Reshaping a minibinder against a putative excisionase

The target is a putative excisionase.

Target sequence: MPKPVKVDLEAVEQNPDRASIKYGNKAVVQKMYSITKSSLEKWLALMQDTPQFSSGVIHPTHKIVLIELDVFDEFVRWMDKNRYKKRKGG

Starting binder: SIRELERLIKKLEASEGRPEAVLNTLRKIVNALKRMARELTSPKYRGARKLAKQIINVAESAIMEGVTSKDNVDDMKDALEDLIDMANQ

Structure prediction before any mutation:
């Protein structure tokens, strides 16, 4: 006599966002962009000091840093474009 | 279930240096956090529930990218400890 099998279809959680992966931590971003920890820290500091991009660095607690991946990509492109920008060449 | 997370933190520590063990432990952490988020429905736990969802997203991105470094293990442990602290008070 076979055992009854009851499948509980109770909610595979609905994931309304197919791009649910919107954040990475520092380790993930280092791997994605092939940059050192030191470089990333410098870039995040600049990001936080630049109002256009500061929203992409999120601190839910003092120990946790989240990086919004789309904003980080825009920041990297912005830095490359602005590397020739001179401040008062004197 | 805080006790389950505490066990998984120790398992994550023990998996350091073994990439597949790290990834497998992260997958278990994701599942445990999803269960915890469903259980913490009271307004008292809104902050913990939000942090749990944020940690899930980070863990899923780390699994997708195959990030198994010591820095990621340490960051994940810190995040989970903060979540446990928040859920306790």
């Amino acid at each position: 006599m076979p055992k009854p099998v009851k499948v509980d279809l109770e909610a595979v959680e609905q994931n309304p966002d197919r791009a649910s992966i919107k954040y990475g931590n520092k380790a993930v971003v280092q791997k994605m962009y092939s940059i050192t920890k030191s470089s990333l820290e410098k870039w995040l500091a600049l990001m936080q000091d630049t109002p256009q991009f500061s929203s992409g660095v999120i601190h839910p607690t003092h120990k946790i840093v989240l990086i919004e991946l789309d904003v980080f990509d825009e920041f990297v492109r912005w830095m490359d474009k602005n590397r020739y920008k001179k401040r008062k060449g004197g | 279930s805080i006790r389950e997370l505490e066990r998984l933190i120790k398992k994550l520590e023990a998996s350091e240096g073994r990439p597949e063990a790290v990834l497998n432990t992260l997958r278990k952490i994701v599942n445990a956090l999803k269960r915890m988020a469903r259980e913490l429905t009271s307004p008292k736990y809104r902050g913990a529930r939000k942090l749990a969802k944020q940690i899930i997203n980070v863990a899923e991105s780390a699994i997708m990218e195959g990030v198994t470094s010591k820095d990621n293990v340490d960051d994940m442990k810190d995040a989970l400890e903060d979540l446990i602290d928040m859920a306790n008070q």

Every structure and binding effect described here is computed, not measured.

Q: Does S61N leave predicted binding better or worse than in the starting design?

A: Better. In the binder's third helix, S61 hydrogen-bonds to the backbone of target Y23. Asparagine keeps that bond and also reaches target I21, so its extra length probably improves the fit. A salt bridge from binder D71 to target K37 disappears. S61N enters the working design.

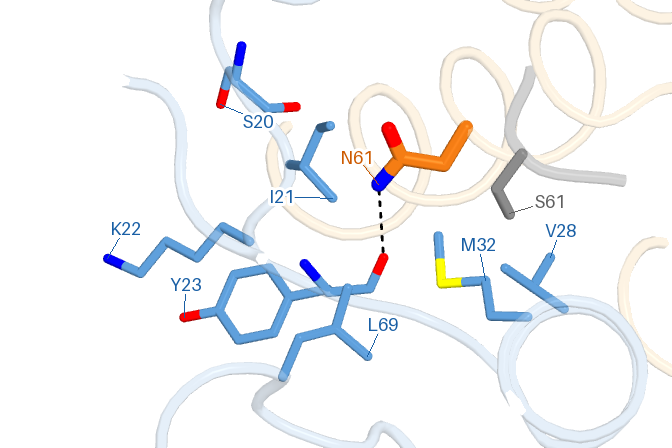
S61N near target I21 and Y23, with the old side chain gray, the new one orange and target residues blue. In every panel, a dashed line is a polar contact in that particular model; the description keeps to bonds found in a majority of the models.

Q: Should N61D be considered a gain-of-binding variant?

A: No, it is predicted to lose a great deal of binding, and no reliable complex emerges. Aspartate has nearly asparagine's shape but is charged and lacks its hydrogen-bond donor. Serine and asparagine can both donate, which suggests that target Y23's backbone needs a donor here.

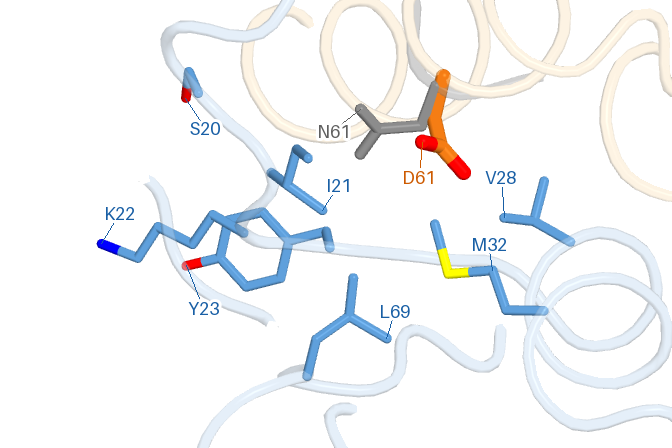
N61D laid onto the earlier pose, beside target I21 and Y23.

Q: Is D71W a gain-of-affinity replacement?

A: No, predicted affinity falls sharply. D71, in the binder's fourth helix, only grazes target A27, Q30 and K37, yet the tryptophan variant cannot be placed with confidence. Added bulk or the loss of negative charge near K37 could be responsible.

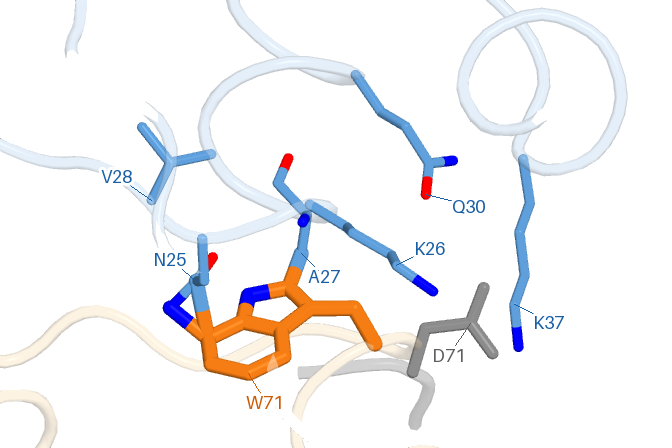
D71W with target A27, Q30 and K37.

Q: I need a binder at least as good as the working design. Does V58T clear that bar?

A: No, it is predicted to fall far short. V58, in the binder's third helix, rests against target Y23, G24 and N25. Threonine is similar in size but yields no convincing bound arrangement, perhaps because burying its hydroxyl is costly.

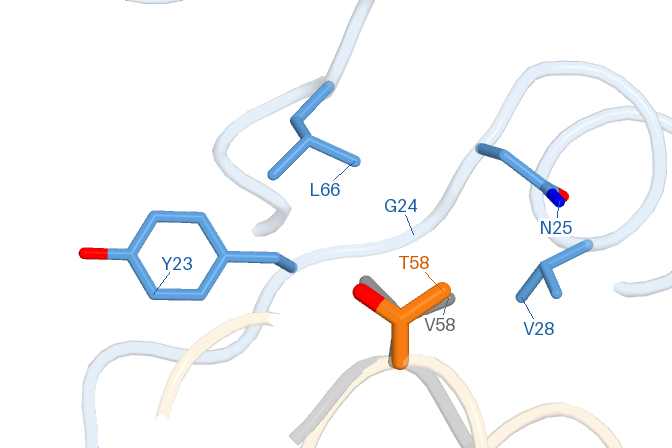
V58T beside target Y23, G24 and N25.

Q: Does L51W represent an improvement in binding?

A: No, it is a large predicted regression. L51, earlier in the binder's third helix, makes nonpolar contact with target P60 and I64. With tryptophan the binder's placement becomes uncertain, and the ring may simply be too big.

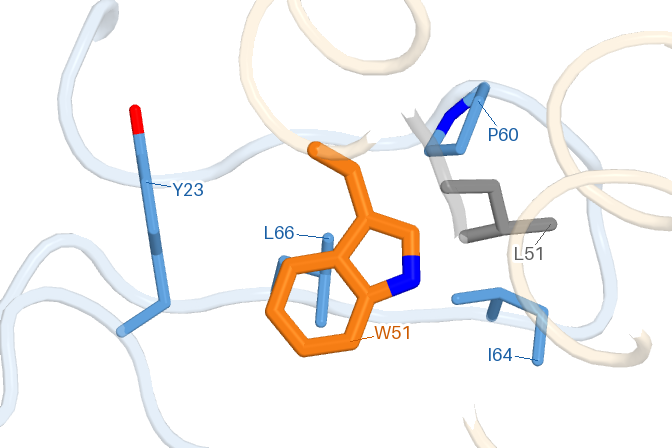
L51W near target P60 and I64.

Q: Does Q54I leave binding better or worse than in the working design?

A: Much worse, by prediction. Q54, on the binder's third helix, lies against target Y23 and L66. Isoleucine keeps L66 but trades Y23 for target V12. Binder L51 also loses target P60, and binder N57 stops resting against Y23. The branched side chain seems to shift how the helix sits.

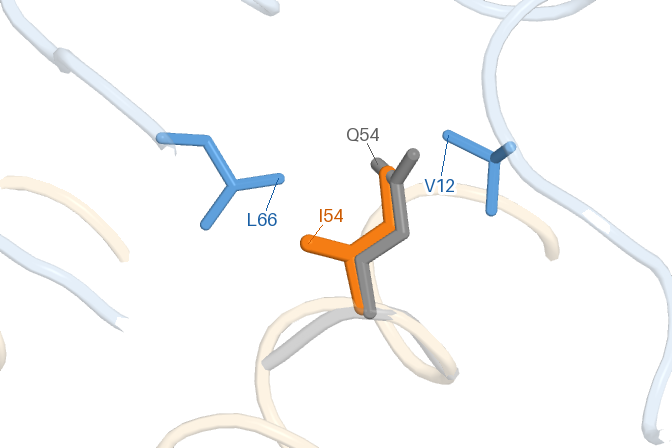
Q54I with target V12 and L66, the old binder laid onto the new pose.

Q: Should L51V count as a gain-of-binding variant?

A: No, modelled binding is about neutral. Valine only brushes target P60 and I64, where leucine sits firmly. Binder D71 regains its salt bridge to target K37, while binder D82 loses one to target K63. Position 51 appears to tolerate shrinking better than growing, and leucine stays.

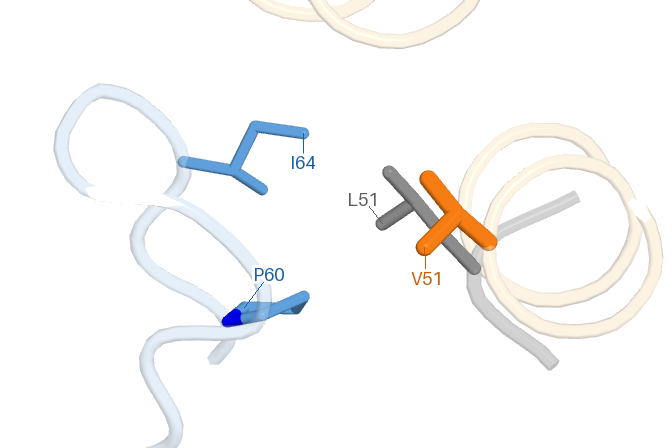
L51V beside target P60 and I64.

Q: Is V58M a gain-of-affinity replacement?

A: No, it reduces predicted affinity. Methionine keeps target G24 and N25 but exchanges Y23 for L66. New contacts from binder N57 to target I21 and binder D71 to target K37 do not compensate. Together with V58T, this suggests a site for something both compact and nonpolar.

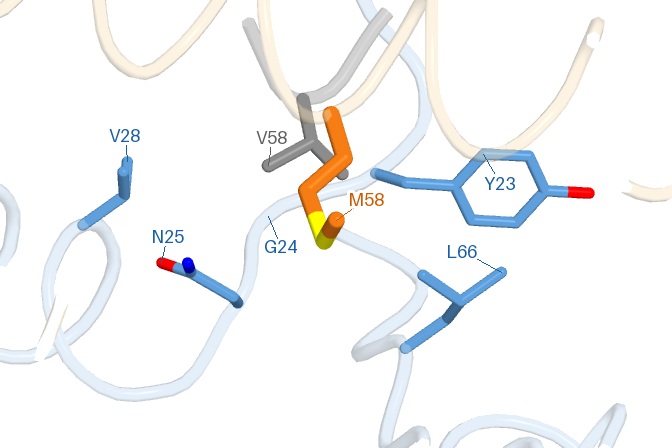
V58M among target Y23, G24, N25 and L66.

Q: Does D75V at least match the working design?

A: No, the prediction puts it far below, with no dependable binding geometry. D75, in the binder's fourth helix, makes only glancing contact with target N25, K26 and A27. Its charge may complement K26, but such light contacts do not explain so large a loss.

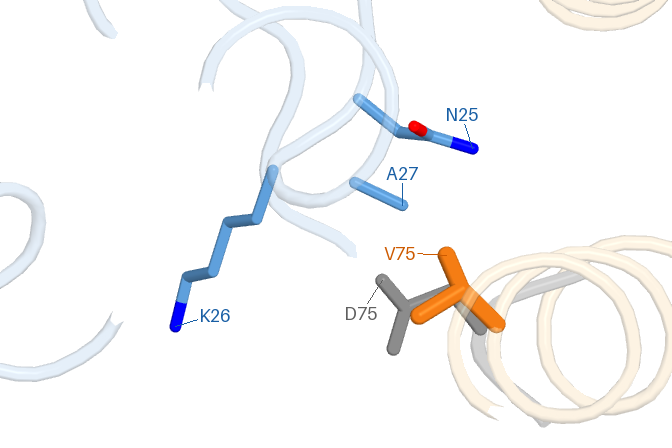
D75V near target N25, K26 and A27.

Q: Is Q54W an improvement in binding?

A: No, predicted binding regresses badly. Glutamine fits against target Y23 and L66, whereas the tryptophan variant finds no clear way to sit on the target. With isoleucine also faring poorly, the position seems to prefer a slender, polar side chain.

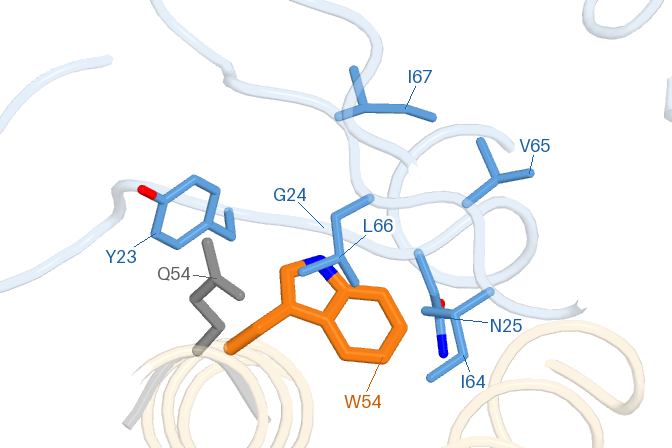
Q54W laid onto the earlier pose, near target Y23 and L66.

Q: With N72H, does the binder hold the target more or less tightly than the working design does?

A: Neither; predicted binding looks about equal. On the binder's fourth helix, histidine does what asparagine does, hydrogen-bonding to target N25 and touching A27. Binder D82 loses its close fit against target K63 at no apparent cost. The working design keeps N72 this round.

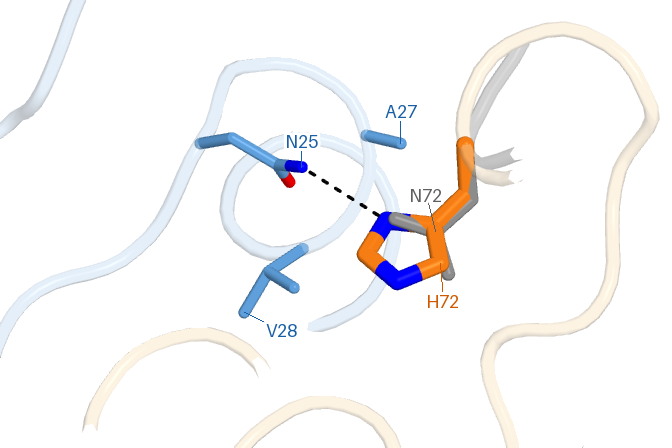
N72H with target N25, A27 and V28.

Q: Should V67L be considered a gain-of-binding variant?

A: No, it suffers a large predicted loss. From the loop between the binder's third and fourth helices, V67 nestles against A27, V28 and K31 on a target helix. Leucine gives no trustworthy complex. Both are nonpolar, so size or shape is the likely problem.

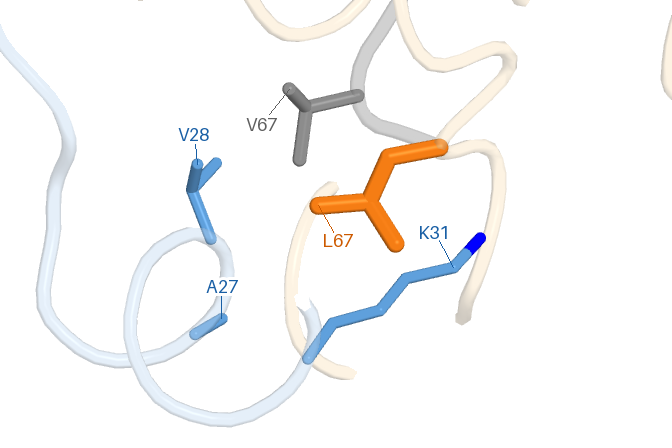
V67L beside target A27, V28 and K31.

Q: Is N57S a gain-of-affinity replacement?

A: Yes, predicted affinity improves. N57, in the binder's third helix, hydrogen-bonds to the backbone of target S20 and Y23 and leans on Y23. Serine keeps these contacts, settles against S20 and adds backbone bonds to target I21 and K22, although binder D82 eases away from target K63. The shorter side chain probably lets the target loop come closer. N57S is carried forward.

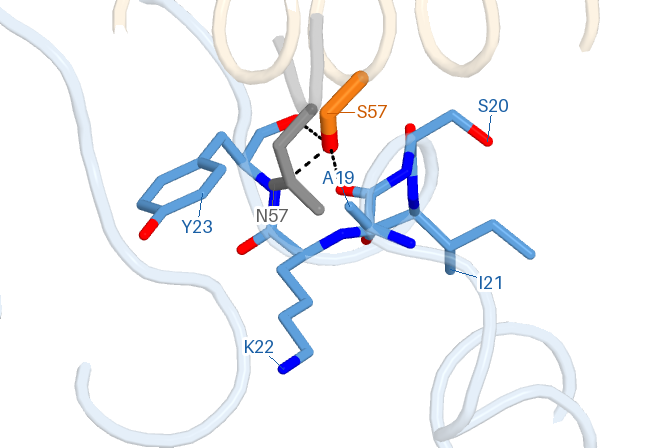
N57S along target S20, I21, K22 and Y23.

Q: I want to match or beat the updated working design. Does N72F manage that?

A: Yes, and it is predicted to surpass it. Phenylalanine gives up the hydrogen bond to target N25 and instead lies across N25, A27 and V28. Since the more polar histidine is neutral, covering this partly nonpolar patch seems worth more than the bond. N72F joins the working design.

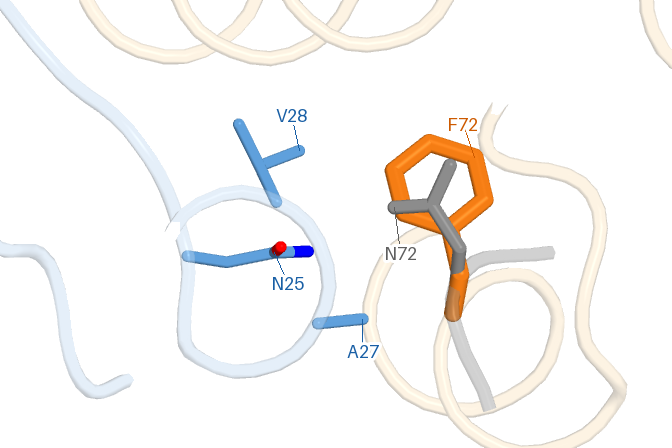
N72F with target N25, A27 and V28.

Q: Does S69H represent an improvement in binding?

A: No, a predicted regression. At this binder loop position, serine and histidine both merely skim target A27. The salt bridge from binder D71 to target K37 is lost, but that also happens with the favorable S61N, so the contacts leave the cause unclear.

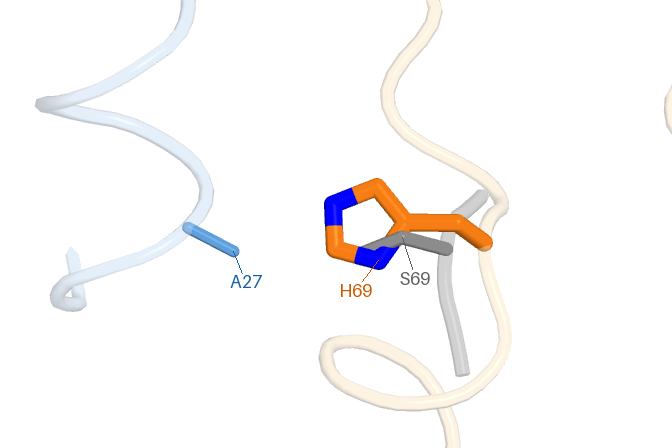
S69H near target A27.

Q: Does E65L leave binding better or worse?

A: Neither; computed binding is about the same. At the end of the binder's third helix, E65 makes a backbone hydrogen bond with target K31 and touches M32. Leucine rests against both without that bond, while binder N61 loses contact with M32. These changes may cancel, and E65 stays.

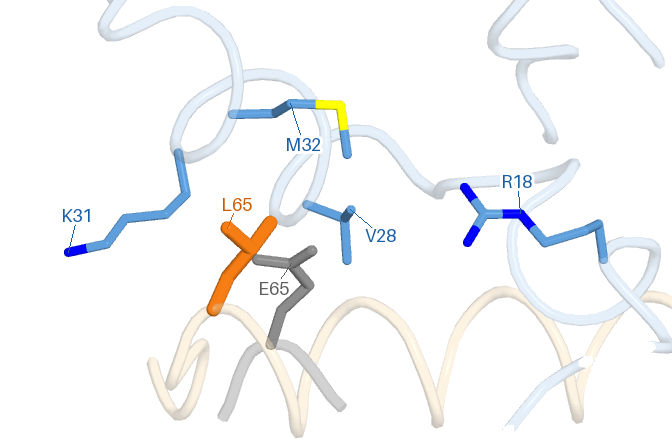
E65L beside target K31 and M32.

Q: Should D74R count as a gain-of-binding variant?

A: No, it is predicted to be neutral. Neither side chain at this position in the binder's fourth helix makes lasting contact with the target, which probably explains why reversing the charge matters so little. D74 stays.

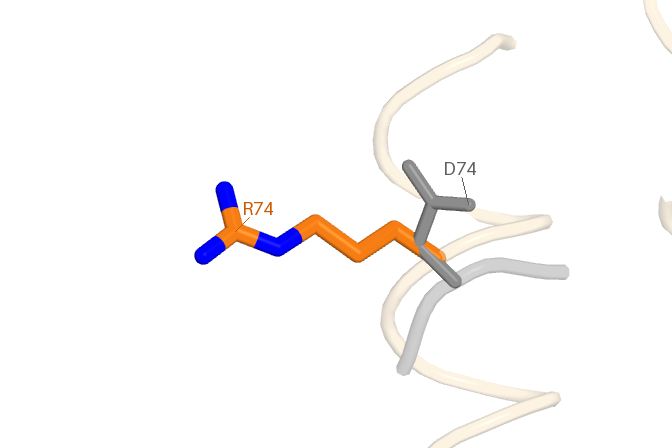
D74R, with no target residue close enough to draw.

The best design of the series combines S61N, N57S and N72F, and is predicted to bind far better than the starting one.

Final binder: SIRELERLIKKLEASEGRPEAVLNTLRKIVNALKRMARELTSPKYRGARKLAKQIISVAENAIMEGVTSKDFVDDMKDALEDLIDMANQ

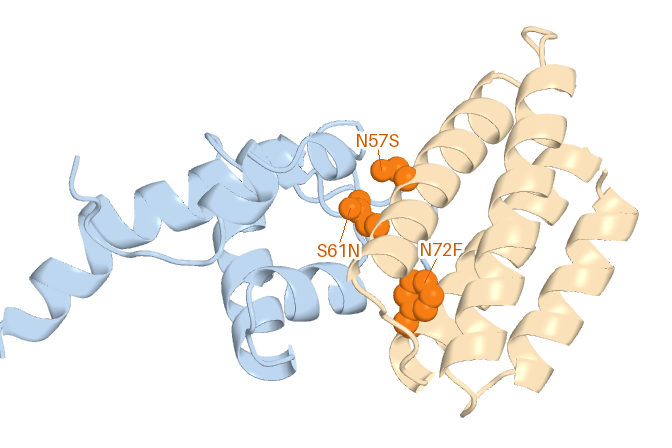
The final complex, with the target pale blue, the binder pale orange and the side chains from N57S, S61N and N72F as orange spheres.

The predictions favor a binder that lays its third helix along the target loop around Y23. Small polar side chains should meet that loop's backbone: serine at binder position 57 and a hydrogen-bond donor, preferably asparagine, at 61. Valine suits binder position 58, against target Y23 to N25, and position 67, against target A27, V28 and K31. A nonpolar ring at binder position 72 covers target N25, A27 and V28.

Around this core, the predictions favor glutamine at binder position 54, beside target Y23 and L66, and leucine or valine at 51, near target P60 and I64. Binder A79 meets target I64 and binder D82 hydrogen-bonds to target T61, though neither is varied here. Binder positions 65 and 74 tolerate the replacements tried.

On the binder, the predictions argue against a negative charge at 61, a polar or longer side chain at 58, isoleucine at 54, and added bulk at 51, 54, 67 or 69. They also favor keeping D71 and D75 over the hydrophobic alternatives tried, even where their contacts look light.